# Designing a minibinder against an Aminobacterium N-acetyltransferase

The target was an N-acetyltransferase from Aminobacterium, or possibly one domain of it: MEKGGAAWPREFIVEDIKNGLSVYMTARWHSRIVGLIVLEKKKNAIMISDLFVSKSHRKRKIASQLLLAAGEFCLNEGYNKLKLHVREDNETARKLYLNFGFRVIKKEEHYYEDFATALLMETKLPFHCS

The starting binder had 78 residues: MKIYRSKDLEFGGLKYRLEIVYDDDGGLKIILTLTDDDAPGIEINVILNKSEALAAAKVLEDRDFDFRSERRRRRRRR

Co-folded model of the target and the binder:
Amino acid sequence: MEKGGAAWPREFIVEDIKNGLSVYMTARWHSRIVGLIVLEKKKNAIMISDLFVSKSHRKRKIASQLLLAAGEFCLNEGYNKLKLHVREDNETARKLYLNFGFRVIKKEEHYYEDFATALLMETKLPFHCS
Amino acid sequence: MKIYRSKDLEFGGLKYRLEIVYDDDGGLKIILTLTDDDAPGIEINVILNKSEALAAAKVLEDRDFDFRSERRRRRRRR
Repeated sequence: MEKGGAAWPREFIVEDIKNGLSVYMTARWHSRIVGLIVLEKKKNAIMISDLFVSKSHRKRKIASQLLLAAGEFCLNEGYNKLKLHVREDNETARKLYLNFGFRVIKKEEHYYEDFATALLMETKLPFHCS
Repeated sequence: MKIYRSKDLEFGGLKYRLEIVYDDDGGLKIILTLTDDDAPGIEINVILNKSEALAAAKVLEDRDFDFRSERRRRRRRR
């Protein structure tokens, strides 16, 4: 009896929301959830703690749209900085974040449970600095 | 209900407009419309209650997703 793959524990998400630590934003296409971004309010910035996008809807630029929406939410809440962690070897995600003005500010070795290195990245808001 | 609408914007390879809608029930929607092909964009909903959170959790269980960012302590091993 095998679960197969990376099943996400619902109790983890329910606890996260009950504690009031995170804001969940879903992207919908024709009423289907095709993406999710999770934001945590920190003292001086919003942290993007998770960003997931549908493999089957890649050409719809879902991640870019979620980032734009997160930026607007962040500004609406009075913050002007976004931060995130990304796996060092995730070239596709790194390119996306660089295009949005994120820059690496720290390397964190052994950040993930499999000991992979994370890059802490940050951008200023609005994404379109004058 | 309050609605904020942006002018036409361009960033990140997208041409778009944004609407921020504050629902009477305390909900918040962000609606993004791509303007360069004049088609409806993706509707973004801020989850403020448990029912929407559980819907999001179910989507993640379907394993049809790419992870673009993830926290170190939330991920189940598999």

The site spanned several target elements. Binder strands 1 to 3 covered the helix carrying target Q65, L68 and E72. Strand 4 paired with target Y24 to R28, helix 1 lay near target V14 and I33, and strand 5 paired with target L51 and V53 before running into an arginine-rich tail.

All structures and binding effects here were computed, not measured, and may be mistaken. Mutated residues always belong to the binder, and their contact partners to the target.

## Round 1: V46L + A56Q

V46, in strand 4, grazed target V23 to M25, while A56, in helix 1, only brushed T26 and I33. The mutations were expected to make little difference, and the starting design stayed. L46 reached target V23, M25 and F73, and Q56 hydrogen-bonded to T26. Lost contacts with target R10 may have offset these gains.

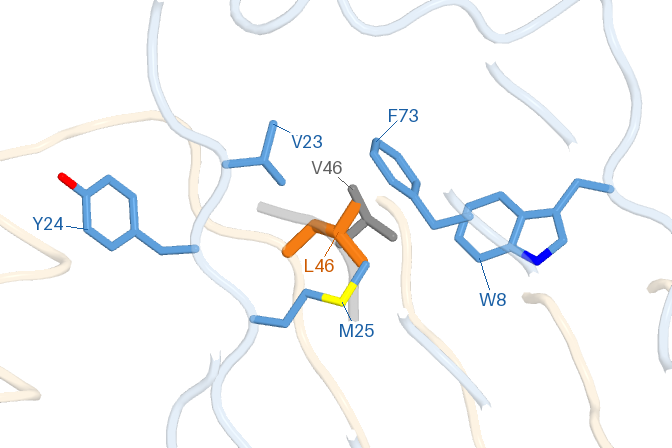
V46L is shown near target V23, M25 and F73, with the old side chain gray, the new one orange and target residues blue. Only one of the repeated predictions is pictured each time, with dashes for its possible hydrogen bonds; the text counts only contacts that most of the models share.

## Round 2: E61Q + F67L

E61, in helix 1, formed a salt bridge with target R10, and F67, in strand 5, rested against F52. By the model, the variant was about as likely to bind, so it was set aside. Q61 hydrogen-bonded to the backbone of target W8, and L67 still met F52, suggesting that neither the charge nor the ring was essential.

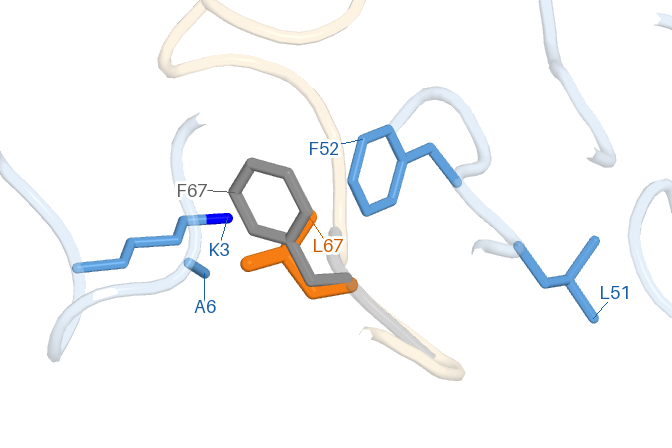
F67L is shown beside target L51 and F52.

## Round 3: E43D + L60M + F67Y

E43 paired with the backbone of target R28, L60 lay against W8, L36 and F52, and F67 also touched F52. Predicted binding held level, and nothing was kept. These conservative substitutions preserved the old contacts, while M60 added target D50 and Y67 added G4 and G5, apparently to little effect.

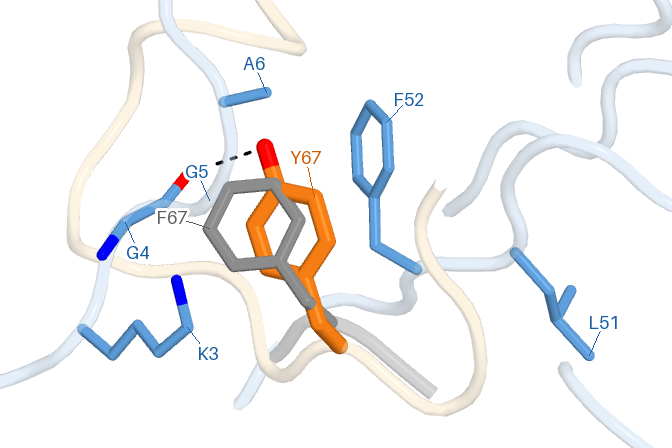
F67Y is shown with target G4, G5 and F52.

## Round 4: Y22E + D66I + R71P + R74L

Y22, in strand 2, skimmed target N76, and D66, in strand 5, formed a salt bridge with R58. In the tail, R71 bound target D16, S49 and D50, while R74 had no lasting partner. The combination was expected to hurt and was dropped. The salt bridges at 66 and 71 vanished, and proline, lacking an amide hydrogen, could not sustain the same backbone bonding. The binder also shifted, leaving no single mutation clearly responsible.

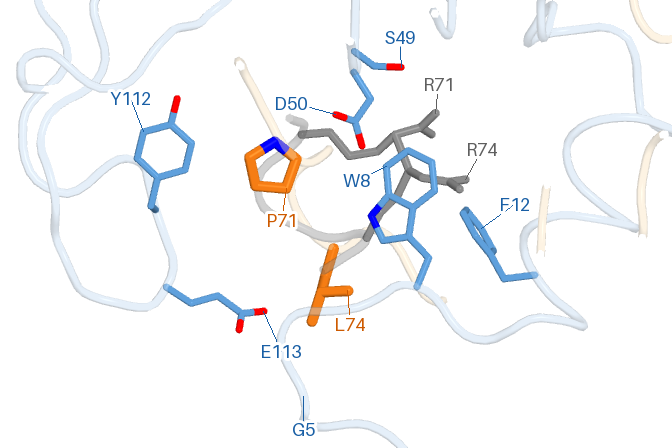
R71P and R74L are shown near target S49, D50, Y112 and E113.

## Round 5: I42M + D64Q

I42, in strand 4, touched target A27 and Q65, and loop residue D64 hydrogen-bonded to K55 and S56. This variant was expected to be neither stronger nor weaker, and was not adopted. M42 lay against target R60, I62 and Q65, while Q64 lost the hydrogen bonds. Another hydrophobic side chain evidently could serve at 42.

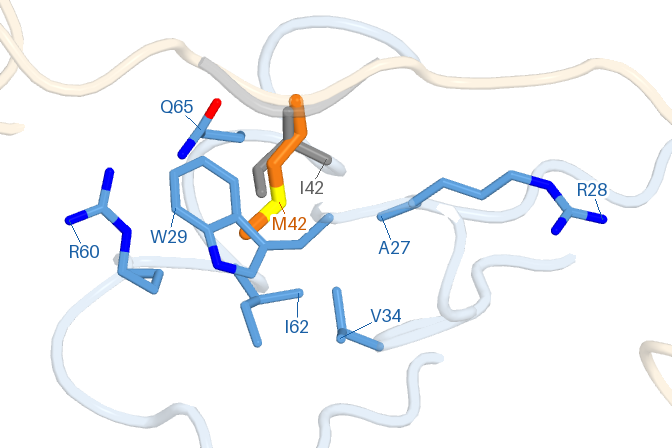
I42M is shown among target A27, R60, I62 and Q65.

## Round 6: N45E + D64G + R68A + E70P

N45 paired with the backbone of target T26, and D64 with that of K55. R68, in strand 5, lay among target L51, V53 and A93, and E70 formed a salt bridge with R87. The predicted effect was neutral, so the starting design remained. The binder shifted, and positions 64, 68 and 70 lost most of their contacts. A new salt bridge from E45 to target R28 may have compensated.

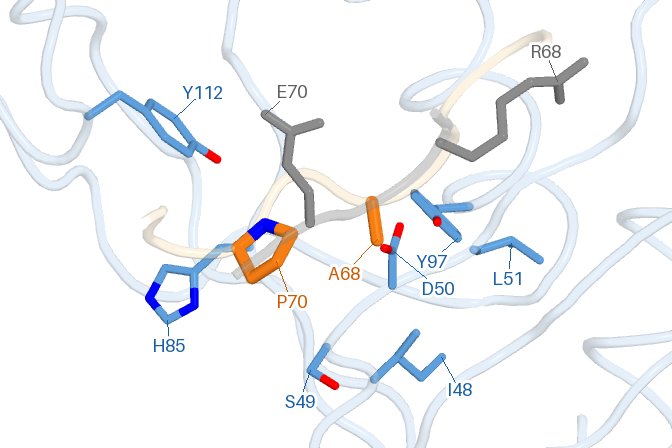
R68A and E70P are shown near target S49, L51, Y97 and Y112.

## Round 7: Y16R + L54D

Y16, in strand 2, covered target L68, and L54, in helix 1, covered V14. The model made this variant less likely to bind, and it was discarded. R16 hydrogen-bonded to target Q65 instead, and D54 scarcely reached V14. Both mutations put charge where hydrophobic surfaces had met, a plausible cause of the decline.

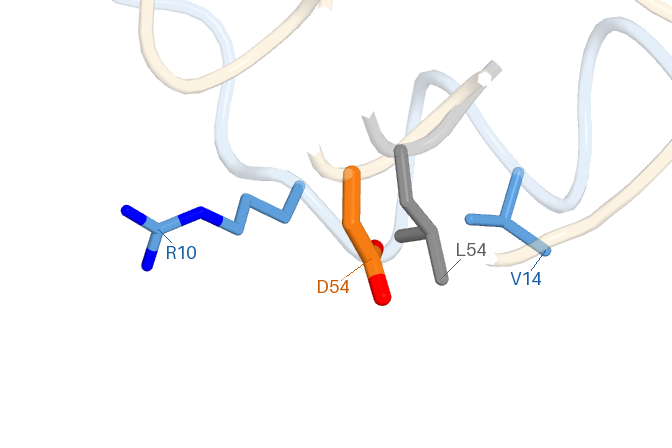
L54D is shown beside target R10 and V14.

## Round 8: F65E + R71P + R72D + R73P

F65, in strand 5, nestled against target V34 and F52 to S54. R71 bound target D16, S49 and D50, R72 touched Y111, and R73 grazed F12. No clear change in binding was expected, and the variant was left behind. In a shifted pose, positions 65, 71 and 72 lost their grip, while P73 met target W8 and F12. The contacts did not explain why so much loss was tolerated.

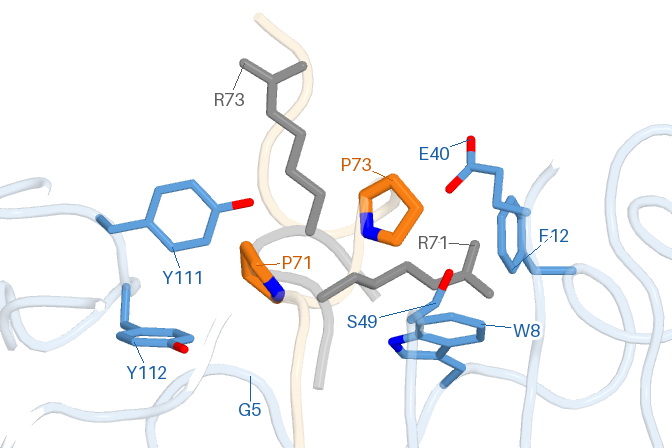
R71P and R73P are shown near target W8, F12 and S49.

## Round 9: L28Q + L34A + A53K + R76K

In strand 3, L28 touched target F73 and L34 brushed Q65. A53, in helix 1, met target I17, and R76 had no stable partner. The set was expected neither to help nor to hurt, and was not retained. Q28 largely let go of target F73, but K53 reached I17, Y24 and the S22 backbone, perhaps an even trade.

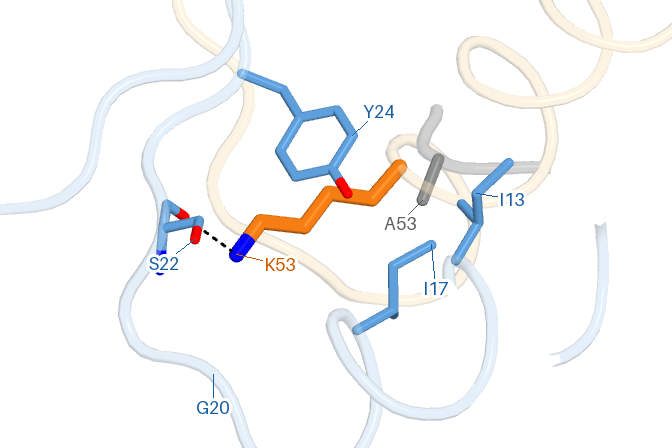
A53K is shown with target I17, S22 and Y24.

## Round 10: E61S + E70D + R71I

These residues formed salt bridges: E61 with target R10, E70 with R87, and R71 with D16 and D50. The likelihood of binding was essentially unchanged by the model, and the starting design stood. In a shifted pose, S61 was free, D70 kept the bridge, and I71 lay against target I48 to D50 and L84. Nonpolar packing may have replaced some electrostatic attraction.

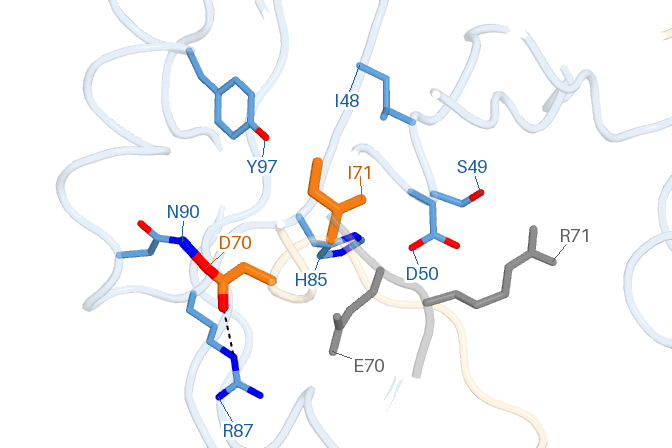
R71I and E70D are shown near target I48, D50 and R87, with the old binder laid onto the new pose.

## Round 11: A39D + L48N

A39 and L48 sat in loops, neither in steady contact with the target. The variant was expected to be a stronger binder and became the best design so far. D39 formed a salt bridge with target R60, while N48 remained free. Complementing that arginine was a likely contribution, although the mutations were not tested separately.

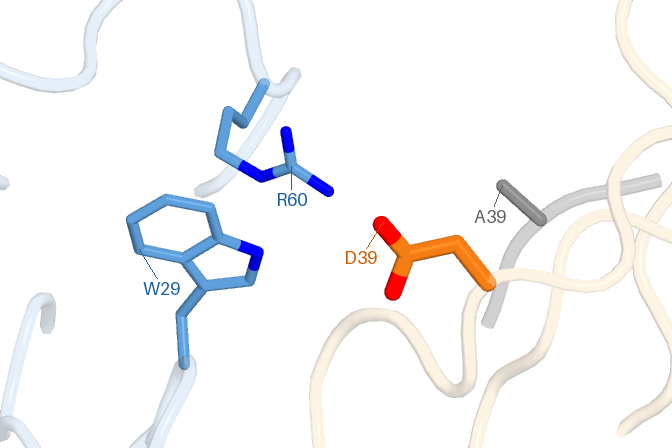
A39D is shown near target W29 and R60.

## Round 12: L32T + I42R + I44T + D64T

L32, in strand 3, touched target Q65 and L68. I42 met target A27, W29 and Q65, I44 met M25, A27, L66 and A69, and D64 hydrogen-bonded to S54, K55 and S56. A weaker binder was predicted, so the round 11 design stayed. T32 lost target L68, R42 made only glancing contacts, and T44 lost M25 and A27. Making this hydrophobic cluster polar probably cost packing.

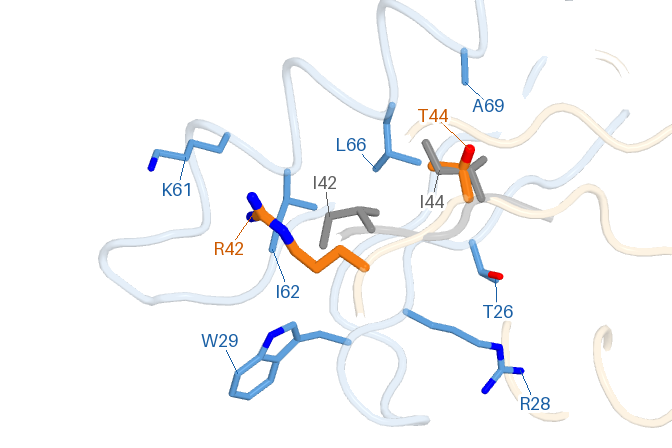
I44T and I42R are shown near target W29, I62, L66 and A69.

## Round 13: N45S + R63E + R68A

N45 and loop residue R63 used their backbones to bind target T26 and K55, respectively. R68 lay among target L51, V53, A93 and L96. The mutations were expected to leave binding much the same and were not kept. S45 preserved the pairing, E63 formed a salt bridge with target R32, and A68 stayed against L51. As in round 6, the arginine at 68 seemed dispensable.

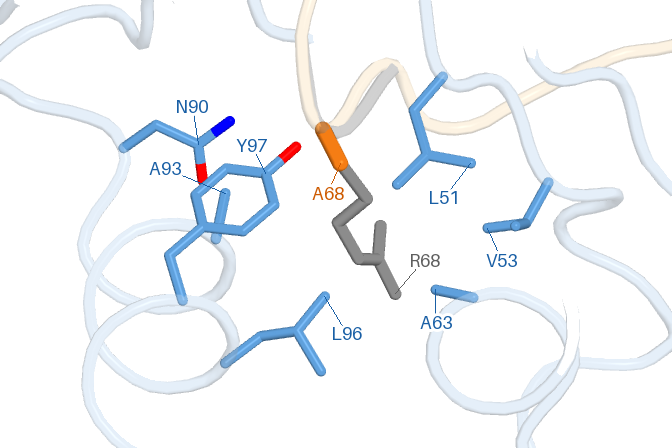
R68A is shown among target L51, V53, A93 and L96.

## Round 14: I42L + D66I + S69Q + R71P

I42 touched target A27, W29 and Q65, and D66 formed salt bridges with K55 and R58. S69, in strand 5, bound the backbones of target L51 and H85, while R71 engaged D16, Y24, S49 and D50. By the model, binding was no more or less likely, and the round 11 design remained. L42 added target I62 and Q69 added I48, D50 and Y97, possibly balancing the salt bridges lost at 66 and 71.

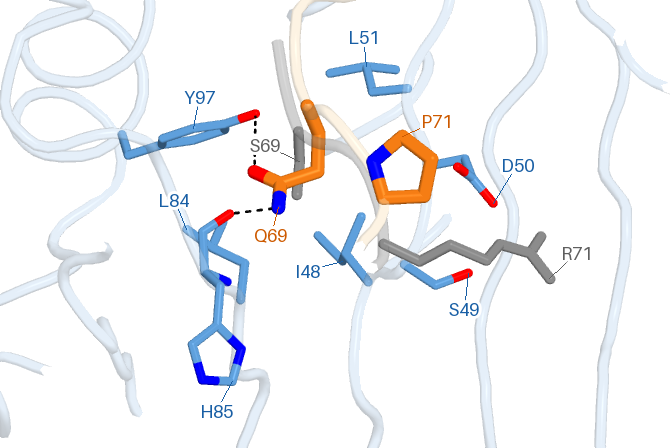
S69Q and R71P are shown near target I48, D50, H85 and Y97.

## Round 15: G41P + D64G + R73S + R77F

Loop residue G41 skimmed target R28 and W29, and D64 bound S54, K55 and S56. R73 formed a salt bridge with target E113, and R77 was free. Together the mutations were expected to help, giving a new best design so far. F77 found target F12, G64 kept the backbone bond to K55, and S73 still touched E113. Aromatic packing or a loop stiffened by P41 could have contributed.

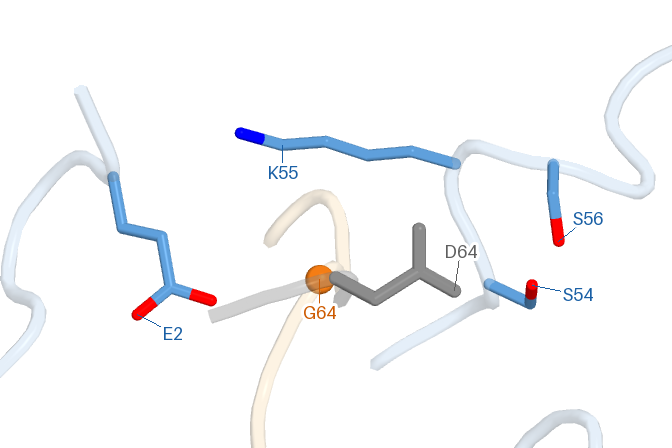
D64G is shown beside target S54, K55 and S56.

## Round 16: L32R + I42Q + A53L + S69T

L32 touched target Q65 and L68, I42 met A27, W29 and Q65, A53 touched V14, and S69 bound L51 and H85. This variant was expected to be a much weaker binder and was rejected. R32 and Q42 hydrogen-bonded to target Q65 but gave up their hydrophobic partners. L53 and T69 gained contacts, although binder L54 lost target V14. As in round 12, polarity at 32 and 42 was the likeliest problem.

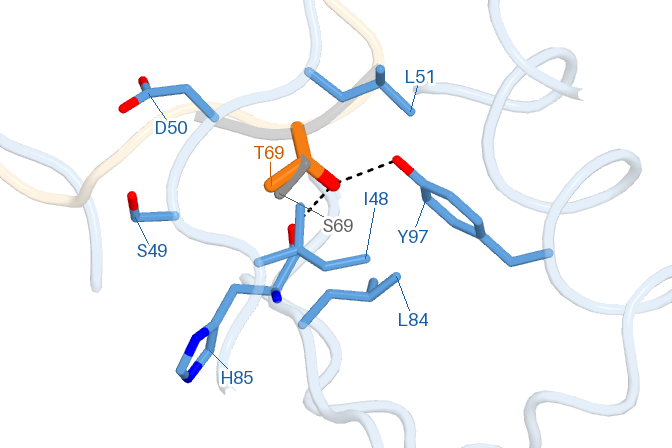
S69T is shown among target I48, D50, H85 and Y97.

## Round 17: L32M + D39Q + R68F

L32 rested against target Q65 and L68, D39 formed its salt bridge with R60, and R68 lay among L51, V53 and A93. The model made this variant more likely to bind, and it became the best design so far. M32 kept the same partners, and Q39 hydrogen-bonded to target R60. F68 extended its packing to target A63, T92 and L96. A ring probably filled this largely nonpolar pocket better than arginine or alanine, though its effect was not isolated.

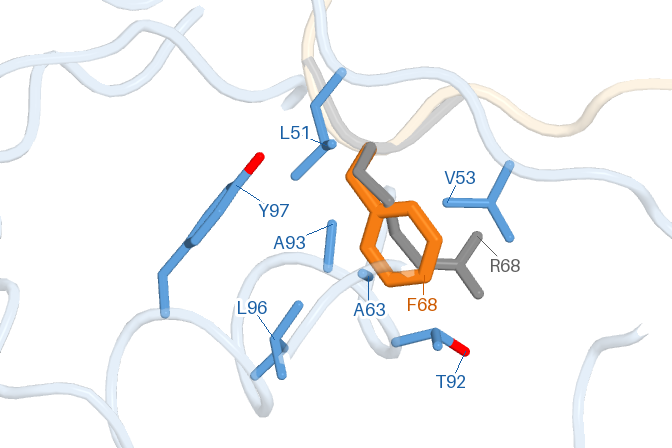
R68F is shown among target L51, V53, A63, A93 and L96.

## Round 18: L9I + A55K + R71F

L9, in strand 1, brushed target E72, and A55, in helix 1, brushed I33. R71 bound target Y24, S49 and D50. The changes were expected to hurt and were dropped. I9 touched target E72, K55 had no partner, and F71 kept only backbone bonds. Earlier variants had tolerated losing R71, so weakened contacts between helix 1 and target L36 may also have mattered.

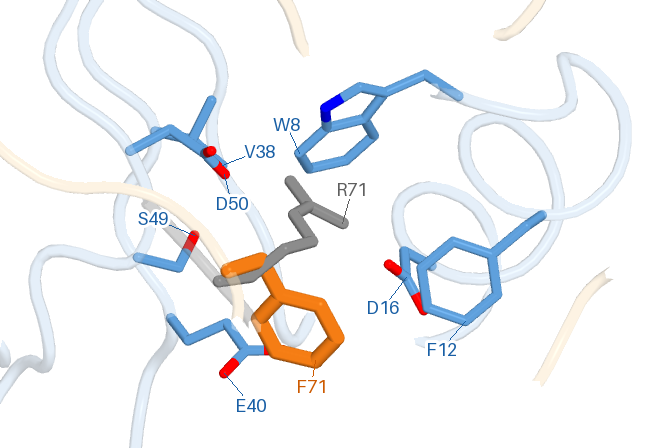
R71F is shown near target W8, D16, S49 and D50.

## The final design and what the target favors

The best design overall came from round 17: MKIYRSKDLEFGGLKYRLEIVYDDDGGLKIIMTLTDDDQPPIEINVINNKSEALAAAKVLEDRGFDFFSERRSRRRFR

It carried L32M + A39Q + G41P + L48N + D64G + R68F + R73S + R77F and was expected to be a much stronger binder than the start, with a confidently predicted interface.

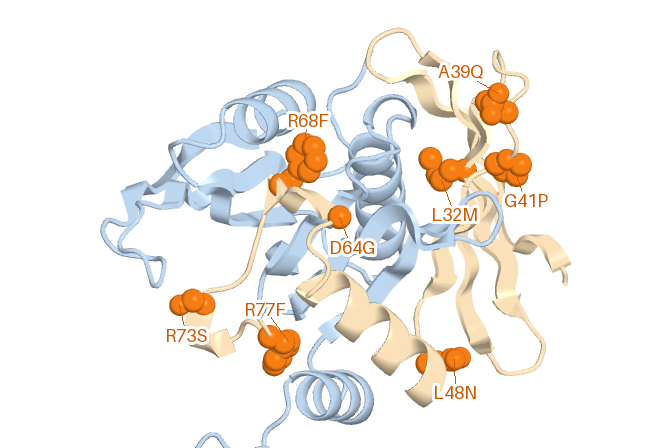
The final complex is shown with the target pale blue, the binder pale orange and side chains differing from the start as orange spheres.

The predictions favored a binder that paired strand 4 with target Y24 to R28 and strand 5 with target L51 and V53, supported by hydrophobic side chains. These included leucine or methionine at binder position 32, isoleucine, leucine or methionine at 42, and isoleucine at 44, facing the target surface around A27, L66 and L68. Binder Y16 and L54 supplied further nonpolar contact.

Improved designs also had phenylalanine at 68 in the pocket bounded by target L51, V53 and L96, phenylalanine at 77 beside target F12, and aspartate or glutamine at 39 facing target R60. Each arrived with other mutations, so individual credit remained uncertain.

The salt bridges from binder positions 61, 66, 70 and 71 were each dispensable in some variant, although the predictions gave no reason to replace R71. They argued most against polar or charged substitutions at 32 and 42 together, with more limited evidence against them at 16, 44 and 54. In those variants, new hydrogen bonds did not appear to repay the loss of hydrophobic packing.